# A minibinder for a probable chorismate pyruvate-lyase

The target is a probable chorismate pyruvate-lyase from Pseudoalteromonas.

Target sequence: MLTFPLDISSHWHQNFTHLDATHSEWLLETGSLTAKLKHTFTEFSVQVLSEKHIKLNANQADVMGIEQQEVLCREVILYGDSKPRVYAQSWIPLAPLSENSLFLSLGERPLGEFIFQHPDLVRENLMITDFSQHAALQSLLTSLSIDESAIAARRSVFHLADLKLMVCEAFLPGAFE

Starting binder: SKAYEREIARLLRMIYGFIPVLEESGYDKAAEIVKEKLEKAAGMPPKERVKELRAILREVIVFIAKNMF

In silico complex, binder last:
């Protein structure tokens, strides 16, 4: 699992006024990034890098607005035309969930393009950052064999029923092409 | 009680909100599993039905979250 700075508050902010048109189009997208990638590129695929249970520390739980607990930490790379375009990390509270759930064995395709149709879904605390020069980004870029260092990212908390989950997307070099 | 019936209505509304998501994304089998679980739950006493509906909703949300990308 990559050490990604989802909870480092000094890096995340809500100042959107300096975004150029391209960054605004991608970072402030209110719909599905999966759908956007499928429309932008001819081929789309997902690579699951990691899917591990982690125990949130106090700061991490506070960023999500939940009590400290175990979450599923899922890390993926979204590919467009065989190049890595987006690194995504999500924190999904699971306790208590049966490992025997039939739903857990069915999914291998992205659902992100349609989840935003749910009438009760709320996205809150959208924040953005520029990860240029950050050590955690260098580890991510090295693992993907990427030589560039300027990475824009967004983070938000999705709220549905009594369940909150966090999603972060880092836009890798070429995501805007 | 009326509290259980209000919670049942709330949970059903949320679960039904996900069925179109599953169907439109090509997960018809998952949508059928949800519908079957809802039918089985409909015959339960209100307290047991609330417990079952909460379990169904959690499974659906986790499934969608795991496949968000």
């Amino acid at each position: 699992m990559l050490t990604f700075p989802l909870d480092i508050s000094s890096h995340w902010h809500q100042n959107f006024t300096h975004l150029d048109a391209t960054h605004s189009e991608w970072l402030l997208e209110t719909g599905s990034l999966t759908a956007k990638l499928k429309h932008t590129f001819t081929e789309f695929s997902v690579q699951v890098l990691s899917e591990k249970h982690i125990k949130l520390n106090a700061n991490q739980a506070d960023v999500m607005g939940i009590e400290q607990q175990e979450v599923l930490c899922r890390e993926v790379i979204l590919y467009g035309d065989s190049k890595p375009r987006v690194y995504a990390q999500s924190w999904i509270p699971l306790a208590p969930l049966s490992e025997n759930s039939l739903f857990l064995s069915l999914g291998e395709r992205p659902l992100g393009e349609f989840i935003f149709q749910h009438p009760d879904l709320v996205r809150e605390n959208l924040m953005i950052t520029d990860f240029s020069q950050h050590a955690a980004l260098q580890s991510l870029l090295t693992s993907l064999s990427i030589d560039e260092s300027a990475i824009a990212a967004r983070r938000s908390v999705f709220h549905l029923a009594d369940l909150k989950l966090m999603v972060c997307e880092a836009f890798l070099p070429g995501a805007f092409e | 009680s009326k509290a259980y019936e209000r919670e049942i209505a709330r949970l059903l509304r949320m679960i039904y909100g996900f069925i179109p998501v599953l169907e439109e994304s090509g997960y018809d089998k998952a949508a059928e599993i949800v519908k079957e679980k809802l039918e089985k739950a409909a015959g339960m006493p209100p307290k047991e039905r609330v417990k079952e509906l909460r379990a169904i909703l959690r499974e659906v949300i986790v499934f969608i979250a795991k496949n968000m990308f």

All structures and binding outcomes here are computational estimates, and none has been measured.

## V62->L and F63->S

With V62->L and F63->S in binder helix 3, the mutant ranks about level with the start. L62 keeps target L94 and trades L97 for P93 and L163. S63 gives up aromatic packing against target F103 and L111, but gains L102 and a hydrogen bond to F103's backbone. Gains may offset losses, and the start remains the working design.

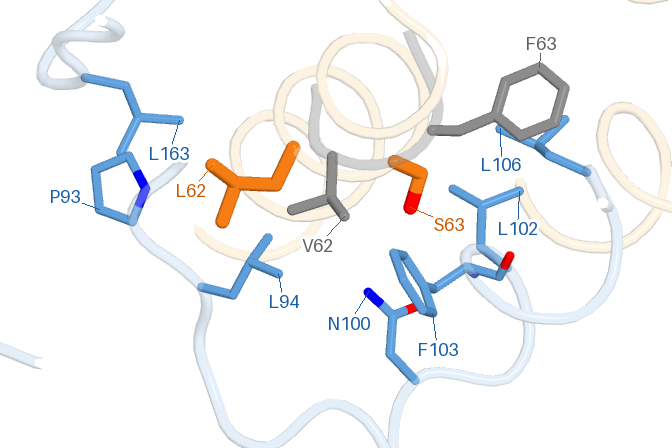
V62->L and F63->S near target L94, F103 and L106, with old side chains gray, new ones orange and target residues blue. These views use one predicted model apiece and draw its polar contacts as dashes; the text counts only contacts that most of the models share.

## I61->L and F69->Q

Combining I61->L in helix 3 with F69->Q at the binder's tip is predicted to be harmful. F69 normally nestles among target V76, L78, A88 and V167, while I61 meets L160 and L163. Polar glutamine probably suits that hydrophobic pocket poorly, but the mutant cannot be placed reliably, so its contacts are unknown.

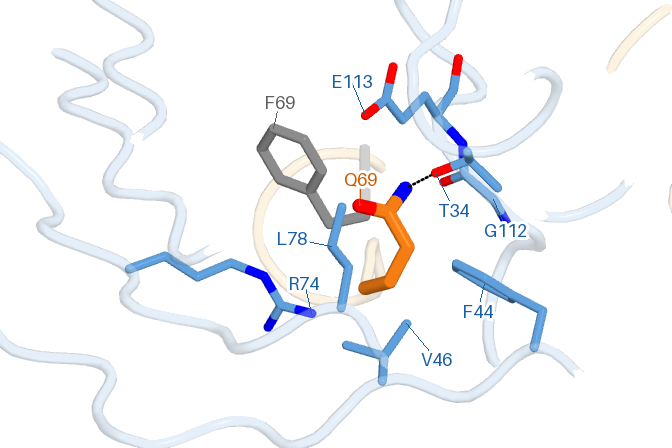
F69->Q near target V46, R74 and L78.

## M14->K

The helix 1 mutant M14->K ranks far higher and becomes the working design. Methionine lies against target D120, L160 and A161. Lysine instead forms a salt bridge with D120, replacing the one from binder R13. A positive charge at position 14 appears well placed to complement this acid.

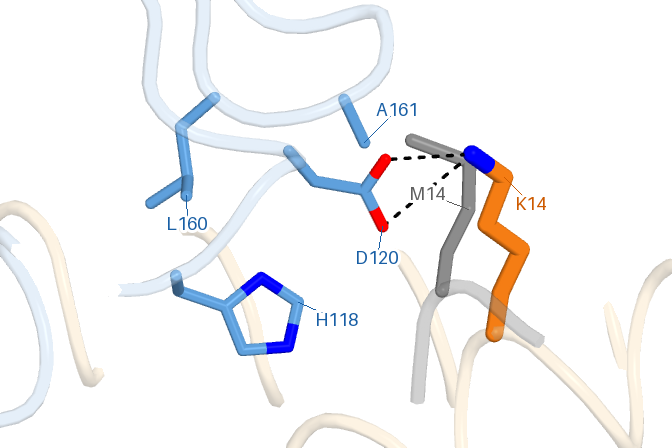
M14->K near target H118, D120, L160 and A161.

## R58->M and A65->I

In helix 3, R58->M with A65->I has a strongly negative predicted effect. R58 forms a salt bridge with target D162, hydrogen-bonds to A95's backbone and rests against P96 and L97. Methionine exchanges all this for contact with L163. I65 keeps target I92 and L165 and adds L160. The lost polar contacts are a plausible cause, though extra bulk at 65 could contribute.

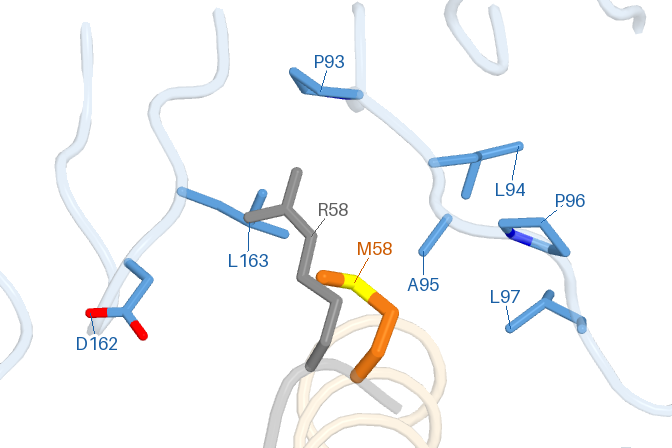
R58->M near target A95, D162 and L163.

## R58->H

On its own, R58->H underperforms the working design in silico. Histidine touches target L94 but loses arginine's contacts, including the D162 salt bridge. Shorter and mostly uncharged, it is probably a poor substitute in that pairing.

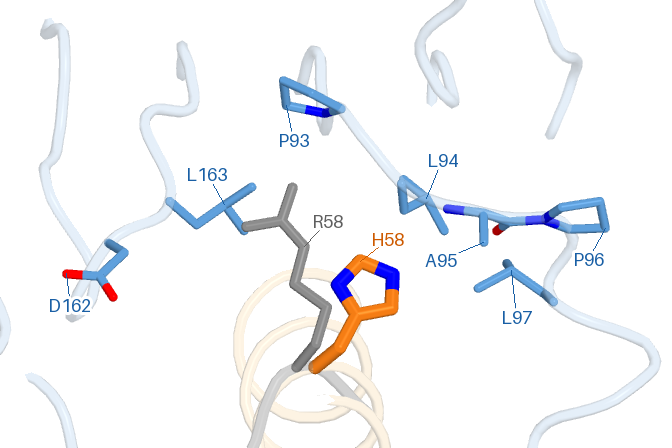
R58->H near target L94, A95 and D162.

## F18->Y and F63->M

Together, F18->Y in helix 1 and F63->M in helix 3 are predicted to be neutral, and neither is kept. Tyrosine preserves the ring's contacts, adding target I115 and a hydrogen bond to D120. M63 holds target F103 but releases L102. The changes may be individually mild, or they may cancel.

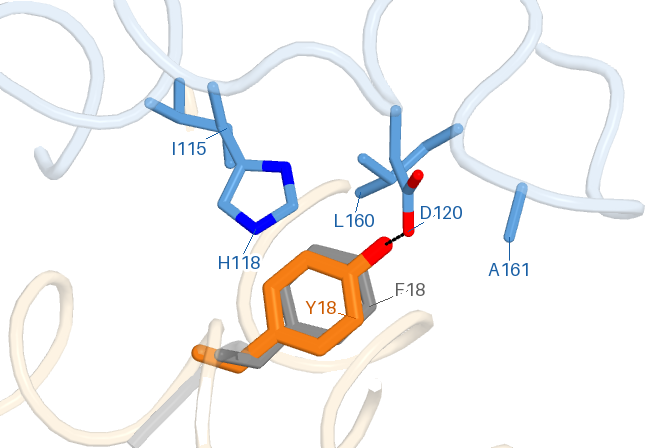
F18->Y near target I115, H118 and D120.

## E59->L and V60->Y

The mutant carrying E59->L and V60->Y in helix 3 ranks far lower. L59 still lies along the target loop but lacks glutamate's hydrogen bonds with N100 and S101. V60 touches target L102, whereas Y60 finds no lasting partner. Binder F18 also loses target H118 and D120, suggesting that the disturbance spreads to helix 1.

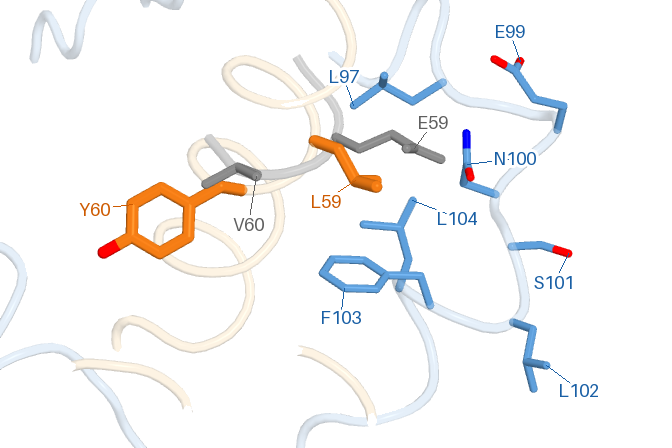
E59->L and V60->Y near target N100, S101 and L102.

## E24->K and R58->K

Pairing E24->K in helix 1 with R58->K is predicted to be deleterious. Position 24 touches target F114 either way. K58 retains only target P96, losing the D162 salt bridge and the A95 hydrogen bond. Positive charge alone seems not to replace arginine's reach and branched tip.

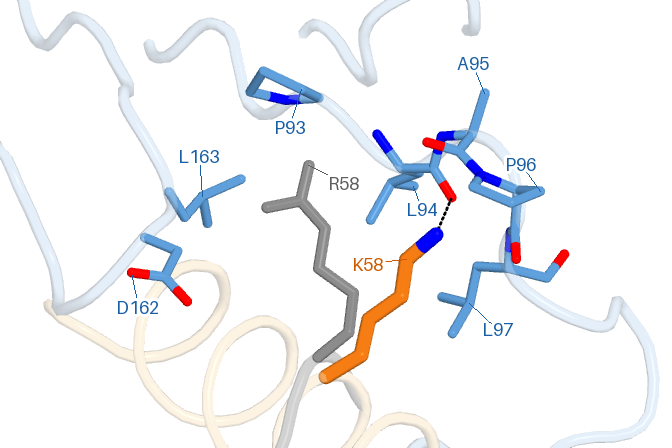
R58->K near target A95, P96 and D162.

## K37->Y and V60->Y

With K37->Y in helix 2 and V60->Y in helix 3, the mutant underperforms by a wide margin in silico. Position 37 only grazes the target before and after. Y60 swaps packing against target L102 for a glancing contact with F103, and binder R58 loses target D162. Both mutants containing Y60 fall sharply, which suggests the ring is too large, though neither isolates it.

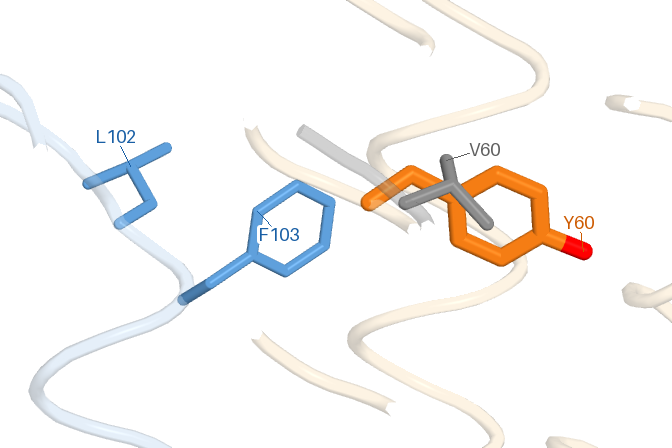
V60->Y near target L102 and F103.

## A30->G and K66->L

A30->G in helix 2 plus K66->L in helix 3 is predicted to be very harmful. L66 meets target L72 and I92 but loses lysine's salt bridge with E51 and the backbone hydrogen bond to R74. Binder R58 again parts from target D162. Position 30 stays marginal to the interface, although glycine could destabilize its helix.

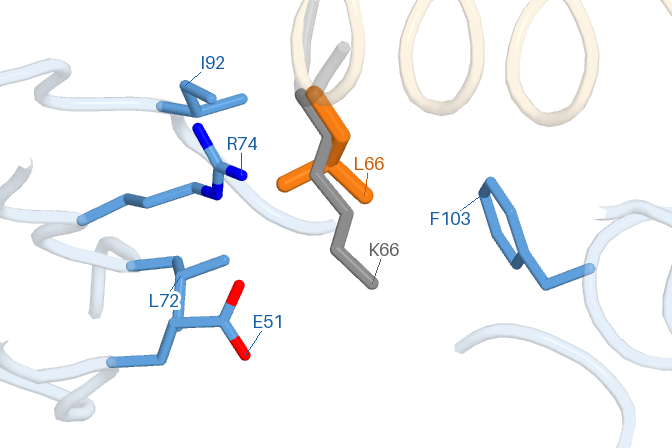
K66->L near target E51, L72, R74 and I92.

## N67->R

At the end of helix 3, N67->R is predicted to be harmless but is not adopted. Arginine keeps the packing and backbone hydrogen bond with target L111, reaches E108 and hydrogen-bonds to G107's backbone. Losses elsewhere, including binder Y27's contact with target G107, may balance these gains.

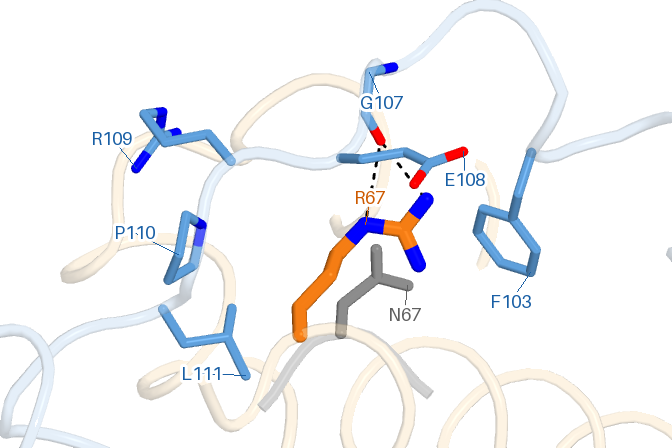
N67->R near target G107, E108 and L111.

## S25->G and I61->A

The predicted effect of S25->G with I61->A is positive, and both enter the working design. At the end of helix 1, G25 replaces serine's contact with target L111 by a backbone hydrogen bond with R109. A61 still meets target L160 and L163, while target A161 now touches binder F18 and L57 instead. Smaller residues may let the helices settle better, but neither change can be credited alone.

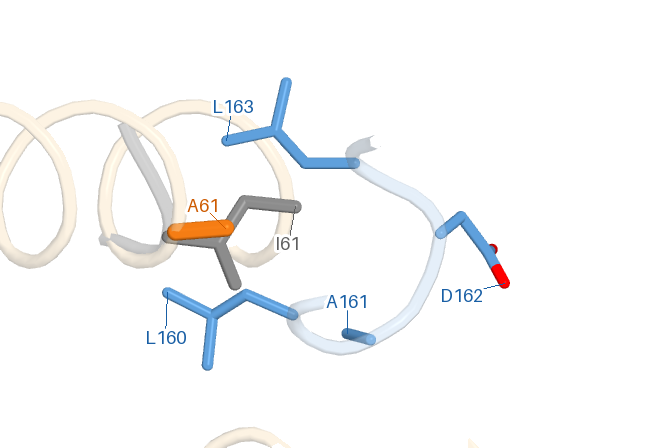
I61->A near target L160, A161 and L163.

## N67->R alongside G25 and A61

In this background, N67->R again leaves the ranking essentially unchanged, so N67 stays. Arginine retains target L111 and adds the hydrogen bond to G107's backbone. Binder K66 loses its salt bridge with target E51, however, perhaps cancelling the gain.

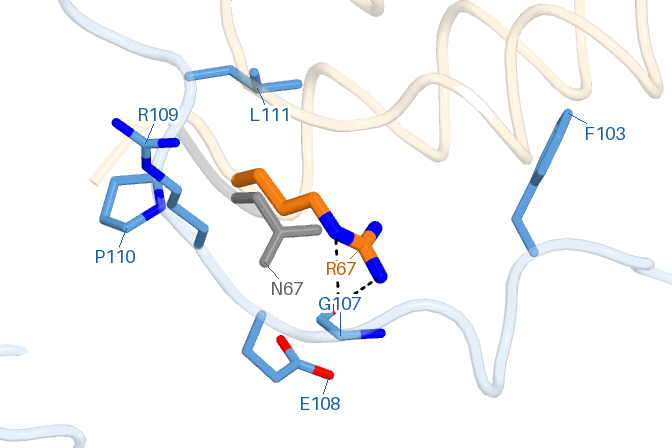
N67->R near target G107, R109 and L111.

## R58->H and N67->R

The combination of R58->H and N67->R outperforms the working design in silico, and both changes are carried forward. H58 hydrogen-bonds to the backbone of target L94 rather than A95, and lies along A95, P96 and L97. R67 again reaches target G107.

Recall that R58->H alone ranks lower in the earlier background, where it breaks the salt bridge with target D162. Here R58 already lacks that bridge, so replacing it may cost less. Cooperation with R67 is also possible.

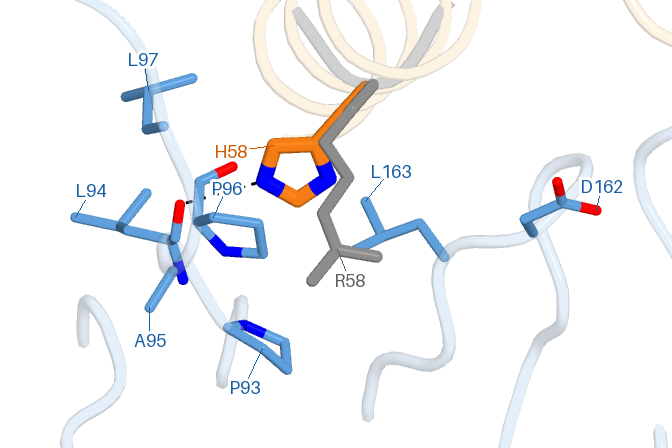
R58->H near target L94, A95, P96 and L97.

## E24->M

In helix 1, E24->M is predicted to be neutral, leaving the working design as it is. Methionine leans on target F114 just as glutamate does, so this contact probably needs no charge.

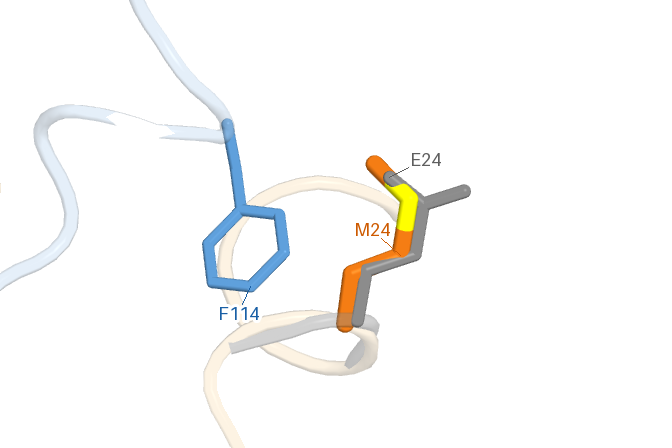
E24->M near target F114.

## E24->R and A30->L

The mutant with E24->R and A30->L ranks about the same and is not kept. R24 maintains the contact with target F114. L30 packs against target F103 and L106, where alanine only brushes L106, but nearby binder residues K29 and I33 lose contacts. Packing seems merely to shift along helix 2.

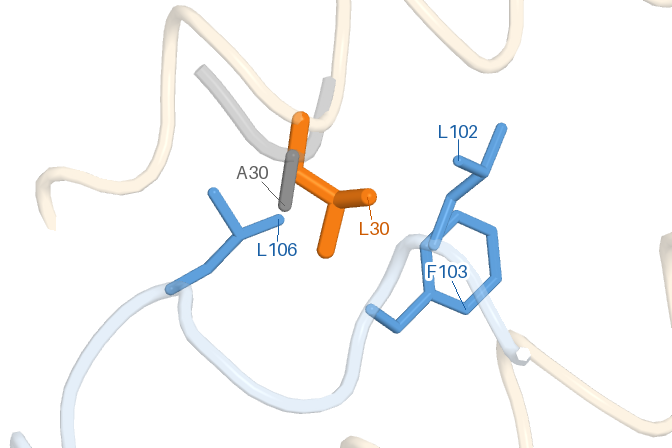
A30->L near target L102, F103 and L106.

## The final design and what the target wants

The best design carries M14->K, S25->G, R58->H, I61->A and N67->R. It ranks far higher than the start, and its interface is predicted with confidence.

Final binder: SKAYEREIARLLRKIYGFIPVLEEGGYDKAAEIVKEKLEKAAGMPPKERVKELRAILHEVAVFIAKRMF

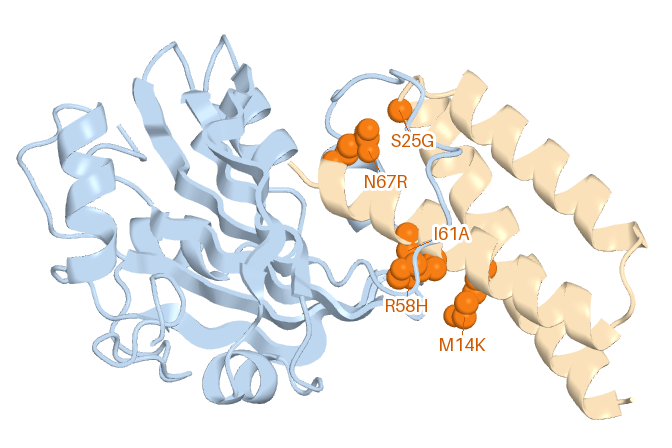
The final complex, with the target pale blue, the binder pale orange and side chains that differ from the start as orange spheres.

The predictions favor a hydrophobic binding face edged with well-placed charges. Binder F18 and V21 cover target I115 and H118, binder Y27, F63 and I64 gather around target L111, and binder F69 fills the pocket by target V76 and V167. The clearest single preference is lysine at binder position 14, opposite target D120.

Small residues at binder positions 25 and 61 are favored as a pair. At 58, arginine is preferred while it reaches target D162, whereas histidine does well alongside G25, A61 and R67. Position 24 tolerates varied long side chains, and 63 accepts non-aromatic ones in the pairs tried.

On the evidence of paired changes, the predictions argue against tyrosine at binder position 60, glutamine at 69, and hydrophobic replacements for the polar residues at 58, 59 and 66.